Student: The target is a bacterial signal transduction histidine kinase-like protein, possibly one domain of it: METCPWVVNPHHAAARSRRPRILAADDDPDMRHILLAWLSPRHEIHVLADGEALLDAATEELPDLAIVDVHMPGADGWRVLSELRLRAGPRRMRVLILSGSVDDLEFLAHEDSGADGFLMKPVTRETLLRHVDSLLS
The starting nanobody, numbered sequentially, is: QVQLQESGGGLVQAGGSLRLSCAASGTIGNIFIMGWYRQAPGKERELVAGIFSFDITIYADSVKSRFTISRDNAKNTVYLQMNSLKPEDTAVYYCAAKRIGGDRRFYWGQGTQVTVSS

In silico complex, binder last:
């Protein structure tokens, strides 16, 4: 609860000391541009071209949210999801899967998938932001 | 906590139809997936049909074109319309749901028996 915009409440300041950190991976440069443009106003976002780059970034610091395209060259998104779940252990981290194919959805219906959310491409700004807000809350 | 209540199971002759309903209540939040799973005696539980965010649906190959999953967003209720039923469809049908976020666990209903007689 904010009582004055110029007075820093220690509890309030600690709860708002940093922007959520998002790592996103997609091999489509147009999708990377869109993700950056839509998410950067309110998030610390890093957009990567492949899953290995995303895993390298996560090794330095786990994100609050990973956004992973299922089908990428090098390391596919299902392997990236599995590896991120292993590295996070008990720590809070969410994973949002992006897919262009309904054939991928059967995997997501299993209890062990590890995904926290899903969006089918093409995405809109409104649906992406709504899912991101829900996952980070 | 999400609570799921199934209804609509029963005994039906081959070629007949049934409609299952699953109402979700409690702390529902945003739903990742709701769906129907079935387990026949001596077999593993298998996905029958699922509905994801934005009404994207999936079906097991064995039920495509015969079963239709749908959703009433205002009631947080999911339906499974089962047409052209076969004896092979005999099973306990379970409703399940997974929230976006949360602990990634599925919440399960208690199941409803569907028996298709020849």
């Amino acid at each position: 609860m904010e009582t004055c915009p110029w007075v820093v409440n220690p509890h309030h300041a600690a709860a708002r000391s940093r922007r959520p950190r998002i790592l996103a991976a997609d091999d489509d440069p147009d999708m990377r541009h869109i993700l950056l443009a839509w998410l950067s106003p309110r998030h610390e976002i890093h957009v990567l071209a492949d899953g290995e780059a995303l895993l390298d970034a996560a090794t330095e610091e786990l994100p609050d949210l990973a956004i992973v395209d299922v089908h990428m060259p090098g390391a596919d998104g299902w392997r990236v999801l599995s590896e991120l779940r292993l590295r996070a252990g008990p720590r809070r981290m969410r994973v949002l899967i992006l897919s262009g194919s309904v054939d991928d959805l059967e995997f997501l219906a299993h209890e062990d998938s590890g995904a926290d959310g899903f969006l089918m491409k093409p995405v809109t700004r409104e649906t992406l932001l709504r899912h991101v807000d829900s996952l980070l809350s | 906590q999400v609570q799921l209540q199934e209804s609509g199971g029963g005994l039906v002759q081959a070629g007949g139809s049934l409609r299952l309903s699953c109402a979700a209540s409690g702390t529902i939040g945003n739903i990742f997936i709701m769906g129907w799973y079935r387990q026949a005696p001596g077999k593993e539980r298998e996905l029958v049909a699922g509905i994801f965010s934005f009404d994207i649906t999936i079906y097991a190959d064995s039920v495509k074109s015969r079963f239709t999953i749908s959703r009433d967003n205002a009631k947080n209720t999911v339906y499974l319309q089962m047409n052209s039923l076969k004896p092979e469809d005999t099973a306990v049908y379970y409703c399940a749901a997974k929230r976006i976020g949360g602990d990634r666990r599925f919440y399960w209903g208690q199941g409803t028996q569907v028996t298709v007689s020849s």

Tutor: All structures and binding outcomes here are computed predictions, not measurements.

Student: What does the first trial, I100L in CDR3, do?

Tutor: The binder's Ile100 rests against target Leu135. With leucine, predicted binding is improved. Leu100 also reaches target His131, probably because branching farther from the backbone suits this helix, and binder Gly101 gains a backbone hydrogen bond to target Arg94. This becomes the template.

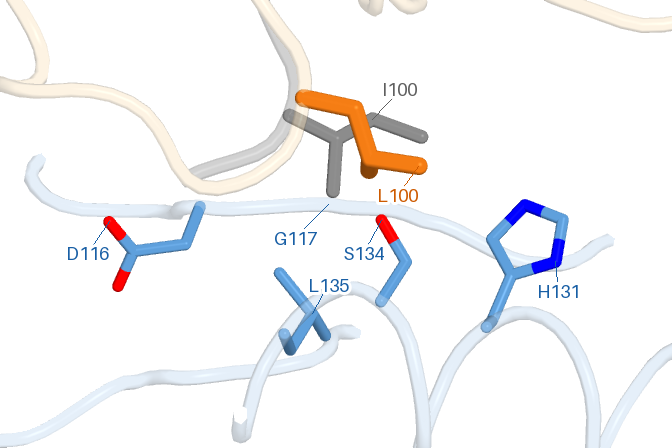
I100L near target His131 and Leu135, with the old side chain gray, the new one orange and target residues blue. Here and below, any dashes link polar atoms that lie close in one sampled model; some don't hold up in repeat predictions, and the text doesn't count them.

Student: What about I56G in CDR2?

Tutor: Ile56 lies against target Phe118 and Met120. Glycine is predicted to be severely damaging. No reliable pose emerges, likely because this hydrophobic patch loses its cover.

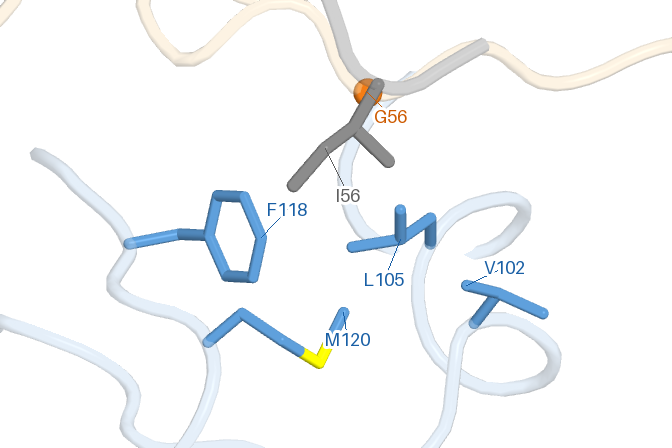
I56G, overlaid on the template's pose, near target Phe118 and Met120.

Student: And Y59N+G101L?

Tutor: Tyr59 in CDR2 has no consistent contact, while Gly101's backbone hydrogen-bonds to target Arg94 and Asp116. Predicted binding is greatly reduced, and the pose becomes uncertain. A side chain at 101 may crowd the loop, but either mutation could be responsible.

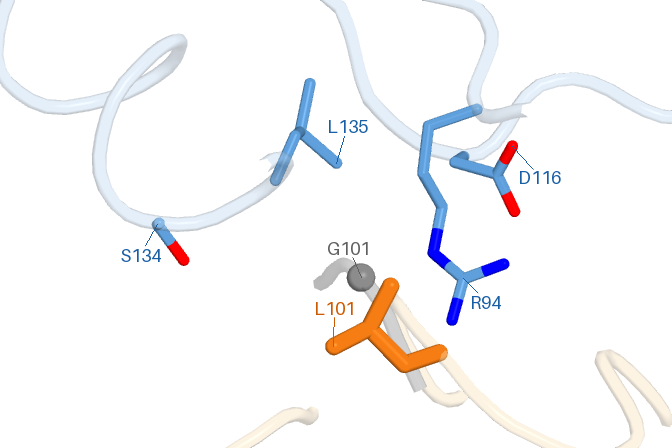
G101L near target Arg94 and Asp116.

Student: How does F32W in CDR1 fare?

Tutor: Phe32 covers the target stretch from Ala115 to Phe118. Predicted binding is essentially unchanged. Tryptophan adds contact with target Leu108 and a hydrogen bond to the Asp116 backbone, but binder Phe54 leaves target Thr127, perhaps offsetting that. The template keeps Phe32.

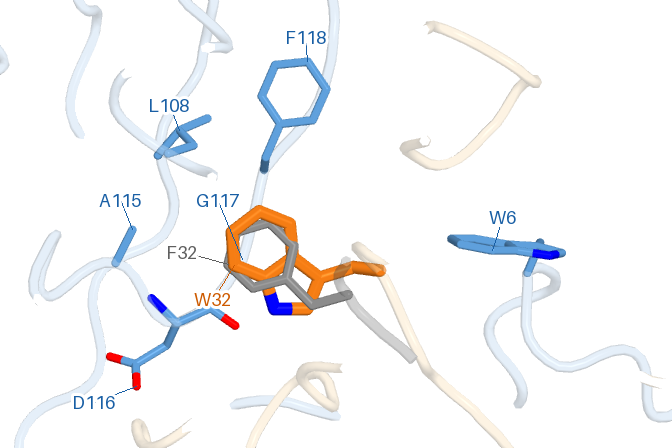
F32W near target Leu108, Asp116 and Phe118.

Student: What happens with Y59V+G101D?

Tutor: Again this replaces Tyr59, which lacks a steady partner, and Gly101, bonded to target Arg94 and Asp116. The pair is predicted to be very damaging, with no dependable pose. Two unlike side chains at 101 give the same result, suggesting a need for glycine, though Tyr59 changes both times.

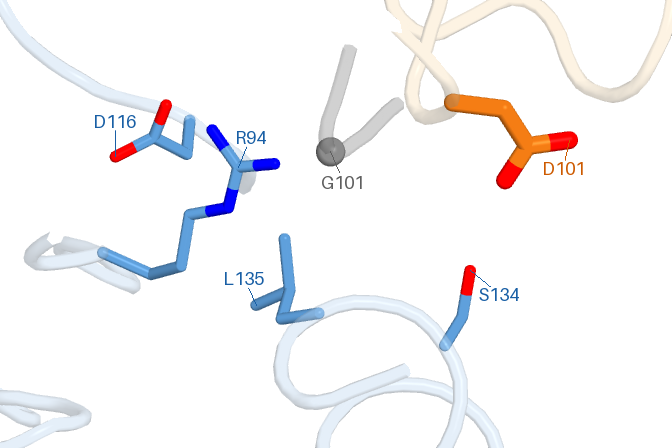
G101D, overlaid on the template's pose, near target Arg94 and Asp116.

Student: And F32W+I58T?

Tutor: Phe32 sits on target Ala115 through Phe118, and Ile58 in CDR2 touches target Leu105. This combination is predicted to be advantageous and becomes the template. Trp32 bonds to the target's Asp116 backbone, and Thr58 meets both Leu105 and Glu106, although binder Gly101 loses its hydrogen bonds. Since F32W alone was neutral, threonine seems to tip the balance, perhaps with tryptophan's help. Its methyl and hydroxyl suit a partly greasy, partly polar spot.

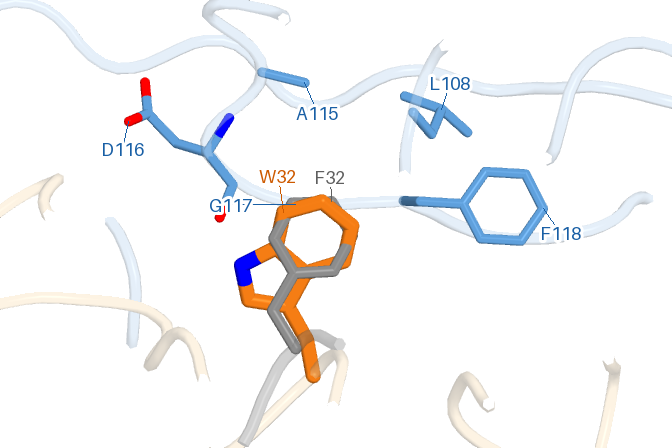
F32W near target Ala115, Asp116 and Phe118.

Student: What does I33N+L100V do?

Tutor: Ile33 in CDR1 contacts target Ala109, and Leu100 now touches target Val8, His131, Ser134 and Leu135. Predicted binding is sharply reduced, and no convincing complex forms. Asparagine makes a nonpolar contact polar and valine shortens the reach, so either could be the cause.

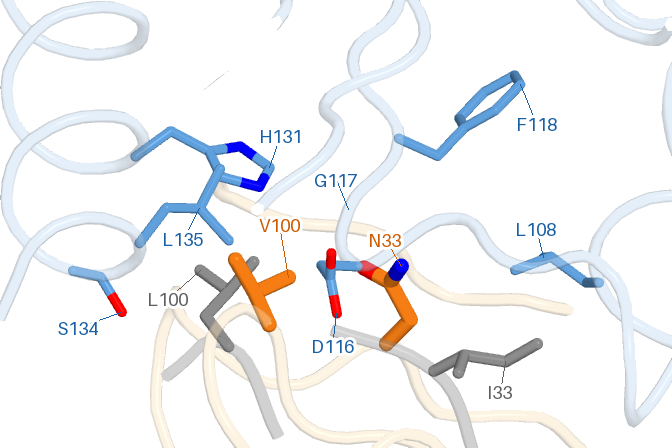
I33N+L100V near target Leu108, His131 and Leu135.

Student: What about I31D in CDR1?

Tutor: Ile31 only grazes target Trp6. Aspartate is predicted to be highly damaging, leaving the pose unresolved. So slight a contact doesn't explain this; isoleucine may support the loop's shape.

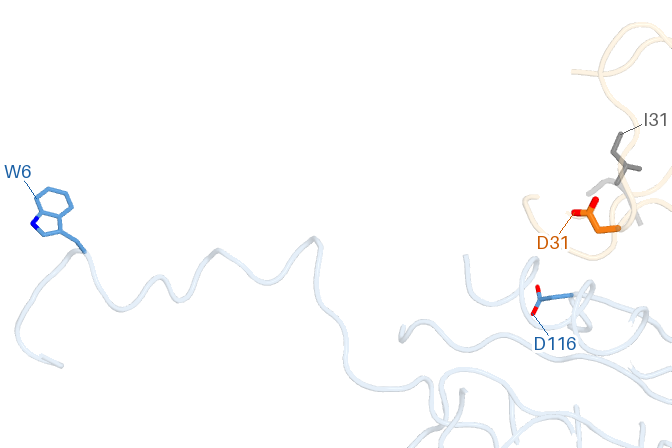
I31D near target Trp6 and Asp116.

Student: And I31L+W32F?

Tutor: Ile31 brushes target Trp6, while Trp32 covers target Ala115 through Phe118 and bonds to the Asp116 backbone. Here predicted binding is heavily reduced, without a trustworthy pose. Phenylalanine cannot donate that hydrogen bond, but leucine's share of the loss is unknown.

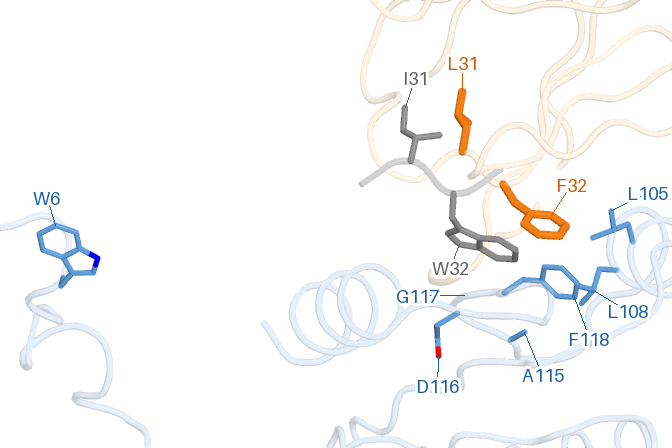
I31L+W32F near target Trp6, Asp116 and Phe118.

Student: How about W32F+I33N?

Tutor: Trp32 holds that same target stretch, and Ile33 meets target Ala109. Changing both is predicted to be strongly damaging. No settled pose appears, plausibly because a hydrogen bond and a nonpolar contact go together. Neither mutation is isolated.

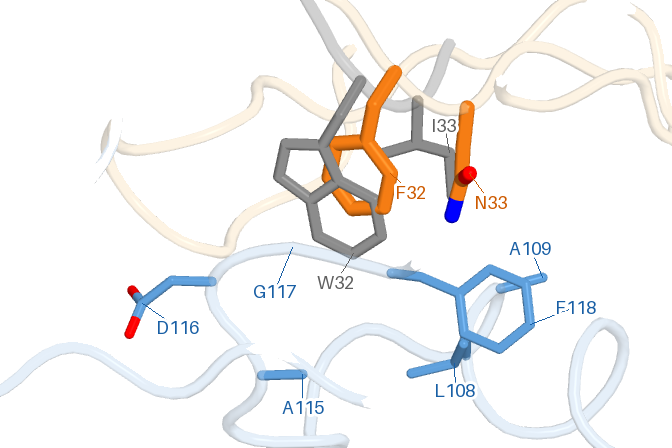
W32F+I33N near target Ala109, Asp116 and Phe118.

Student: What does S53Q in CDR2 do?

Tutor: Ser53 has no lasting contact with the target. With glutamine, predicted binding is greatly reduced. Gln53 merely skims target His131, while binder Phe52 loses target Ala109. The longer side chain may nudge the loop out of place.

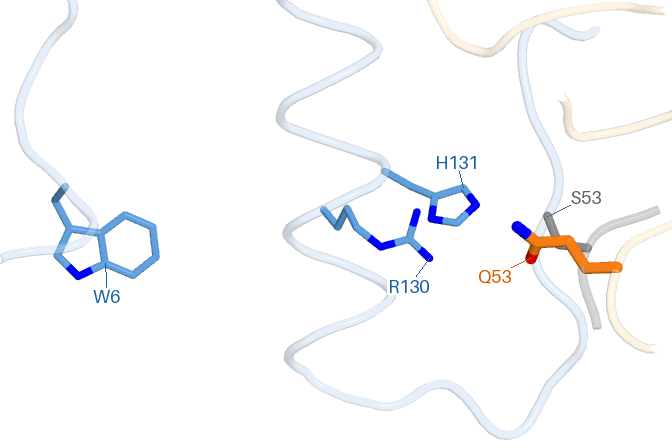
S53Q near target Trp6, Arg130 and His131.

Student: And I56L?

Tutor: In this template, Ile56 touches target Leu105 and Met120. Predicted binding is greatly improved, and the mutation is carried forward. Leu56 lies against target Phe118 and Met120, and binder Arg104 gains contact with target Arg94. The two side chains are the same size, so shape is the likely reason.

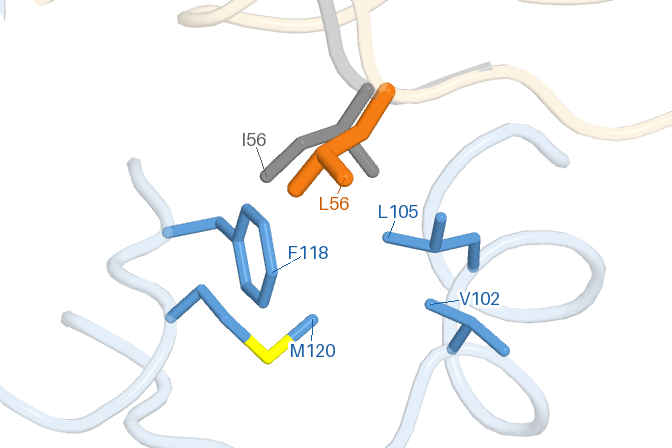
I56L near target Leu105, Phe118 and Met120.

Student: What about I31Y+G102L?

Tutor: Ile31 rests on target Trp6, and the backbone of Gly102 in CDR3 bonds to target Arg94. These mutations are predicted to be severely damaging, and the model finds no firm pose. Added bulk could distort either loop.

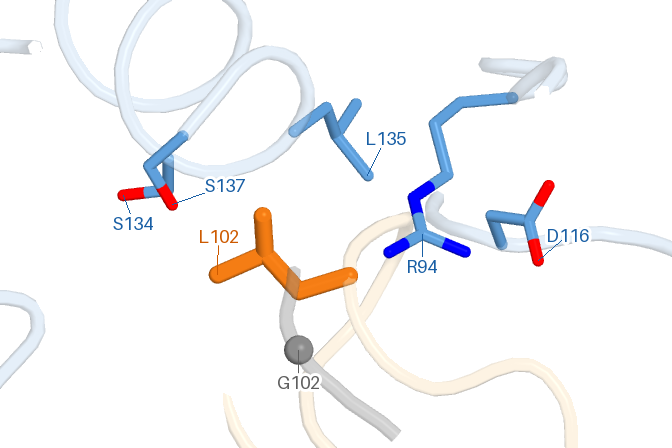
G102L, overlaid on the template's pose, near target Arg94 and Asp116.

Student: And D103P+F106G in CDR3?

Tutor: Asp103 has no regular partner, and Phe106 leans on target Glu111. Predicted binding is improved, giving a new template. Neither new residue makes steady contact, but their neighbors shift. Binder Lys98 trades its hydrogen bond to the target's Ala115 backbone for one to the Glu111 backbone. Binder Gly101 bonds to target Arg94 again, and binder Arg104 to the backbone of target Met93. The loop probably settles differently, though neither mutation can take the credit alone.

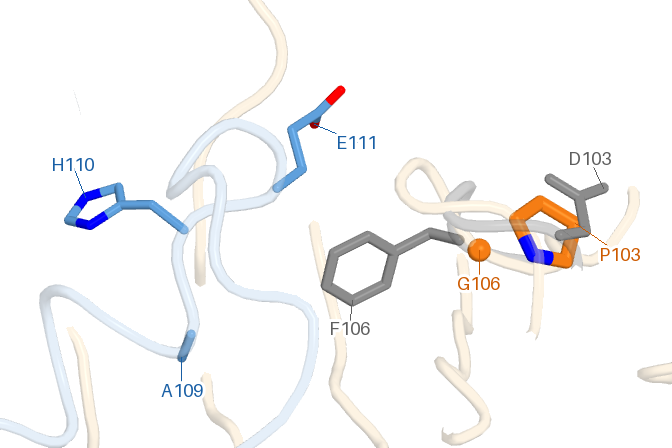
D103P+F106G near target Ala109, His110 and Glu111.

Student: What does W32F do by itself?

Tutor: Trp32 still spans target Ala115 through Phe118 and bonds to the Asp116 backbone. Reverting it is predicted to be very damaging. Phenylalanine loses that bond and the Ala115 contact. The two rings performed alike earlier, so tryptophan's value apparently depends on the surrounding mutations.

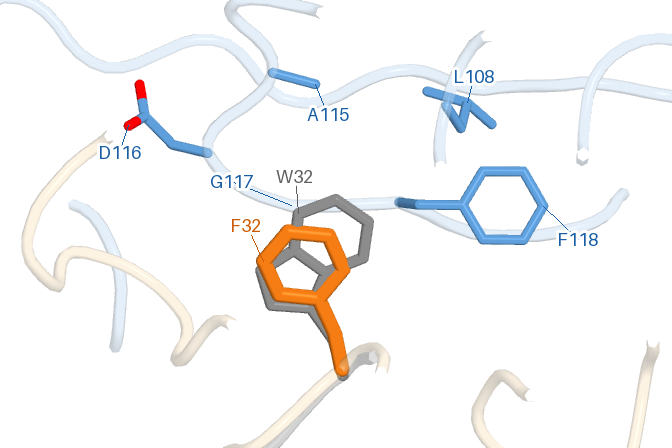
W32F near target Ala115, Asp116 and Phe118.

Student: How does F52S+L56I fare?

Tutor: Phe52 in CDR2 contacts target Leu105, Leu108, Ala109 and Phe118, and Leu56 touches target Met120. Predicted binding is drastically reduced, with no credible pose. Serine likely leaves a hydrophobic gap, while isoleucine reverses an earlier gain, so both may contribute.

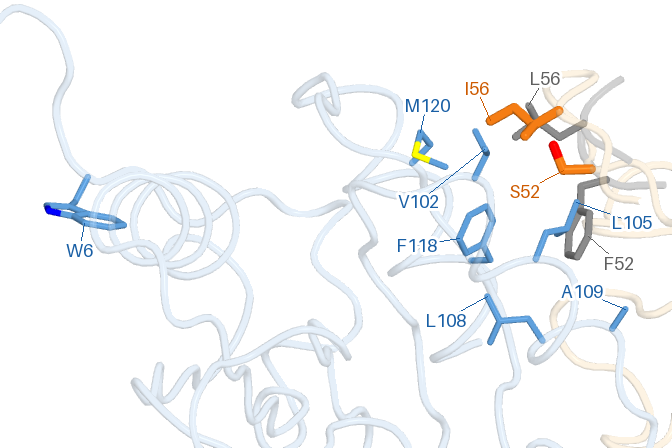
F52S+L56I near target Leu105, Leu108, Phe118 and Met120.

Student: And F52V?

Tutor: This replaces only the ring lying across target Leu105, Leu108, Ala109 and Phe118. Valine is predicted to be strongly damaging. It keeps Leu105 and Phe118 but misses the other two, and binder Arg104 loses its bond to target Met93. Being hydrophobic seems insufficient here without the size to span the patch.

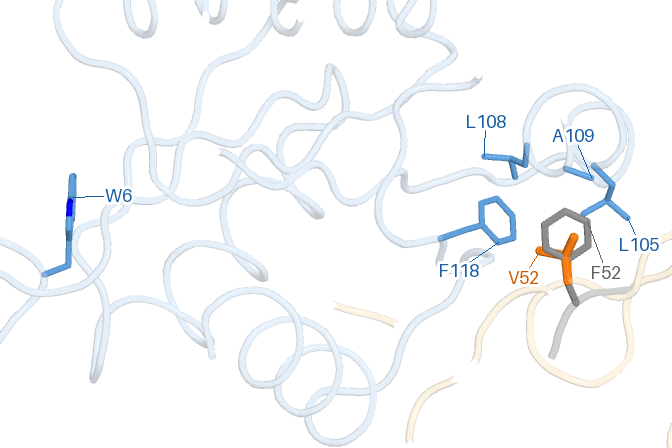
F52V near target Leu105, Leu108, Ala109 and Phe118.

Student: Which design is best overall?

Tutor: The template carrying F32W+I56L+I58T+I100L+D103P+F106G has a confidently modeled interface and greatly improved predicted binding over the start. Its sequence is: QVQLQESGGGLVQAGGSLRLSCAASGTIGNIWIMGWYRQAPGKERELVAGIFSFDLTTYADSVKSRFTISRDNAKNTVYLQMNSLKPEDTAVYYCAAKRLGGPRRGYWGQGTQVTVSS

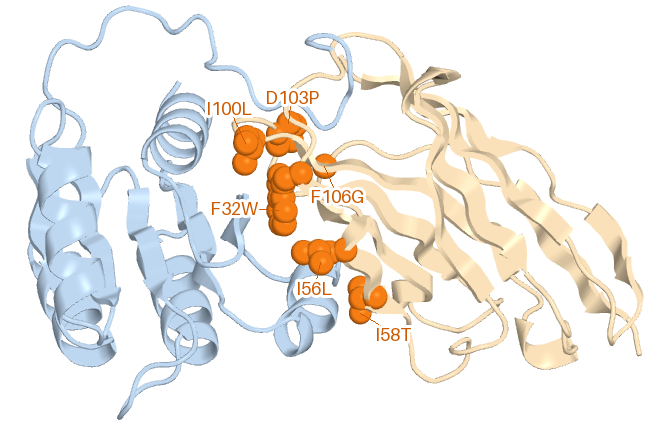
The final complex, with the target pale blue, the binder pale orange and side chains that differ from the start as orange spheres.

Student: What does this target want from a binder?

Tutor: The predictions favor well-fitted hydrophobic side chains over the target's Leu105, Leu108, Ala109, Phe118 and Met120: a large ring at binder position 52, leucine at 56 and probably isoleucine at 33. Leucine at 100 suits the target helix bearing His131 and Leu135.

Around that core, they favor hydrogen bonds to the target's backbone, from Trp32 to Asp116, Thr58 to Glu106 and Lys98 to Glu111. Binder Arg104 and framework Arg45 form salt bridges with target Asp116 and Glu111, respectively, though neither was varied. In CDR3, Pro103 with Gly106 is favored, and Gly101 and Gly102, whose backbones bond to target Arg94, seem best kept, although neither was changed alone.

The predictions argue against shrinking 52 or 56, returning 32 to phenylalanine in the finished interface, and placing aspartate at 31 or glutamine at 53, even though those last two positions make little contact.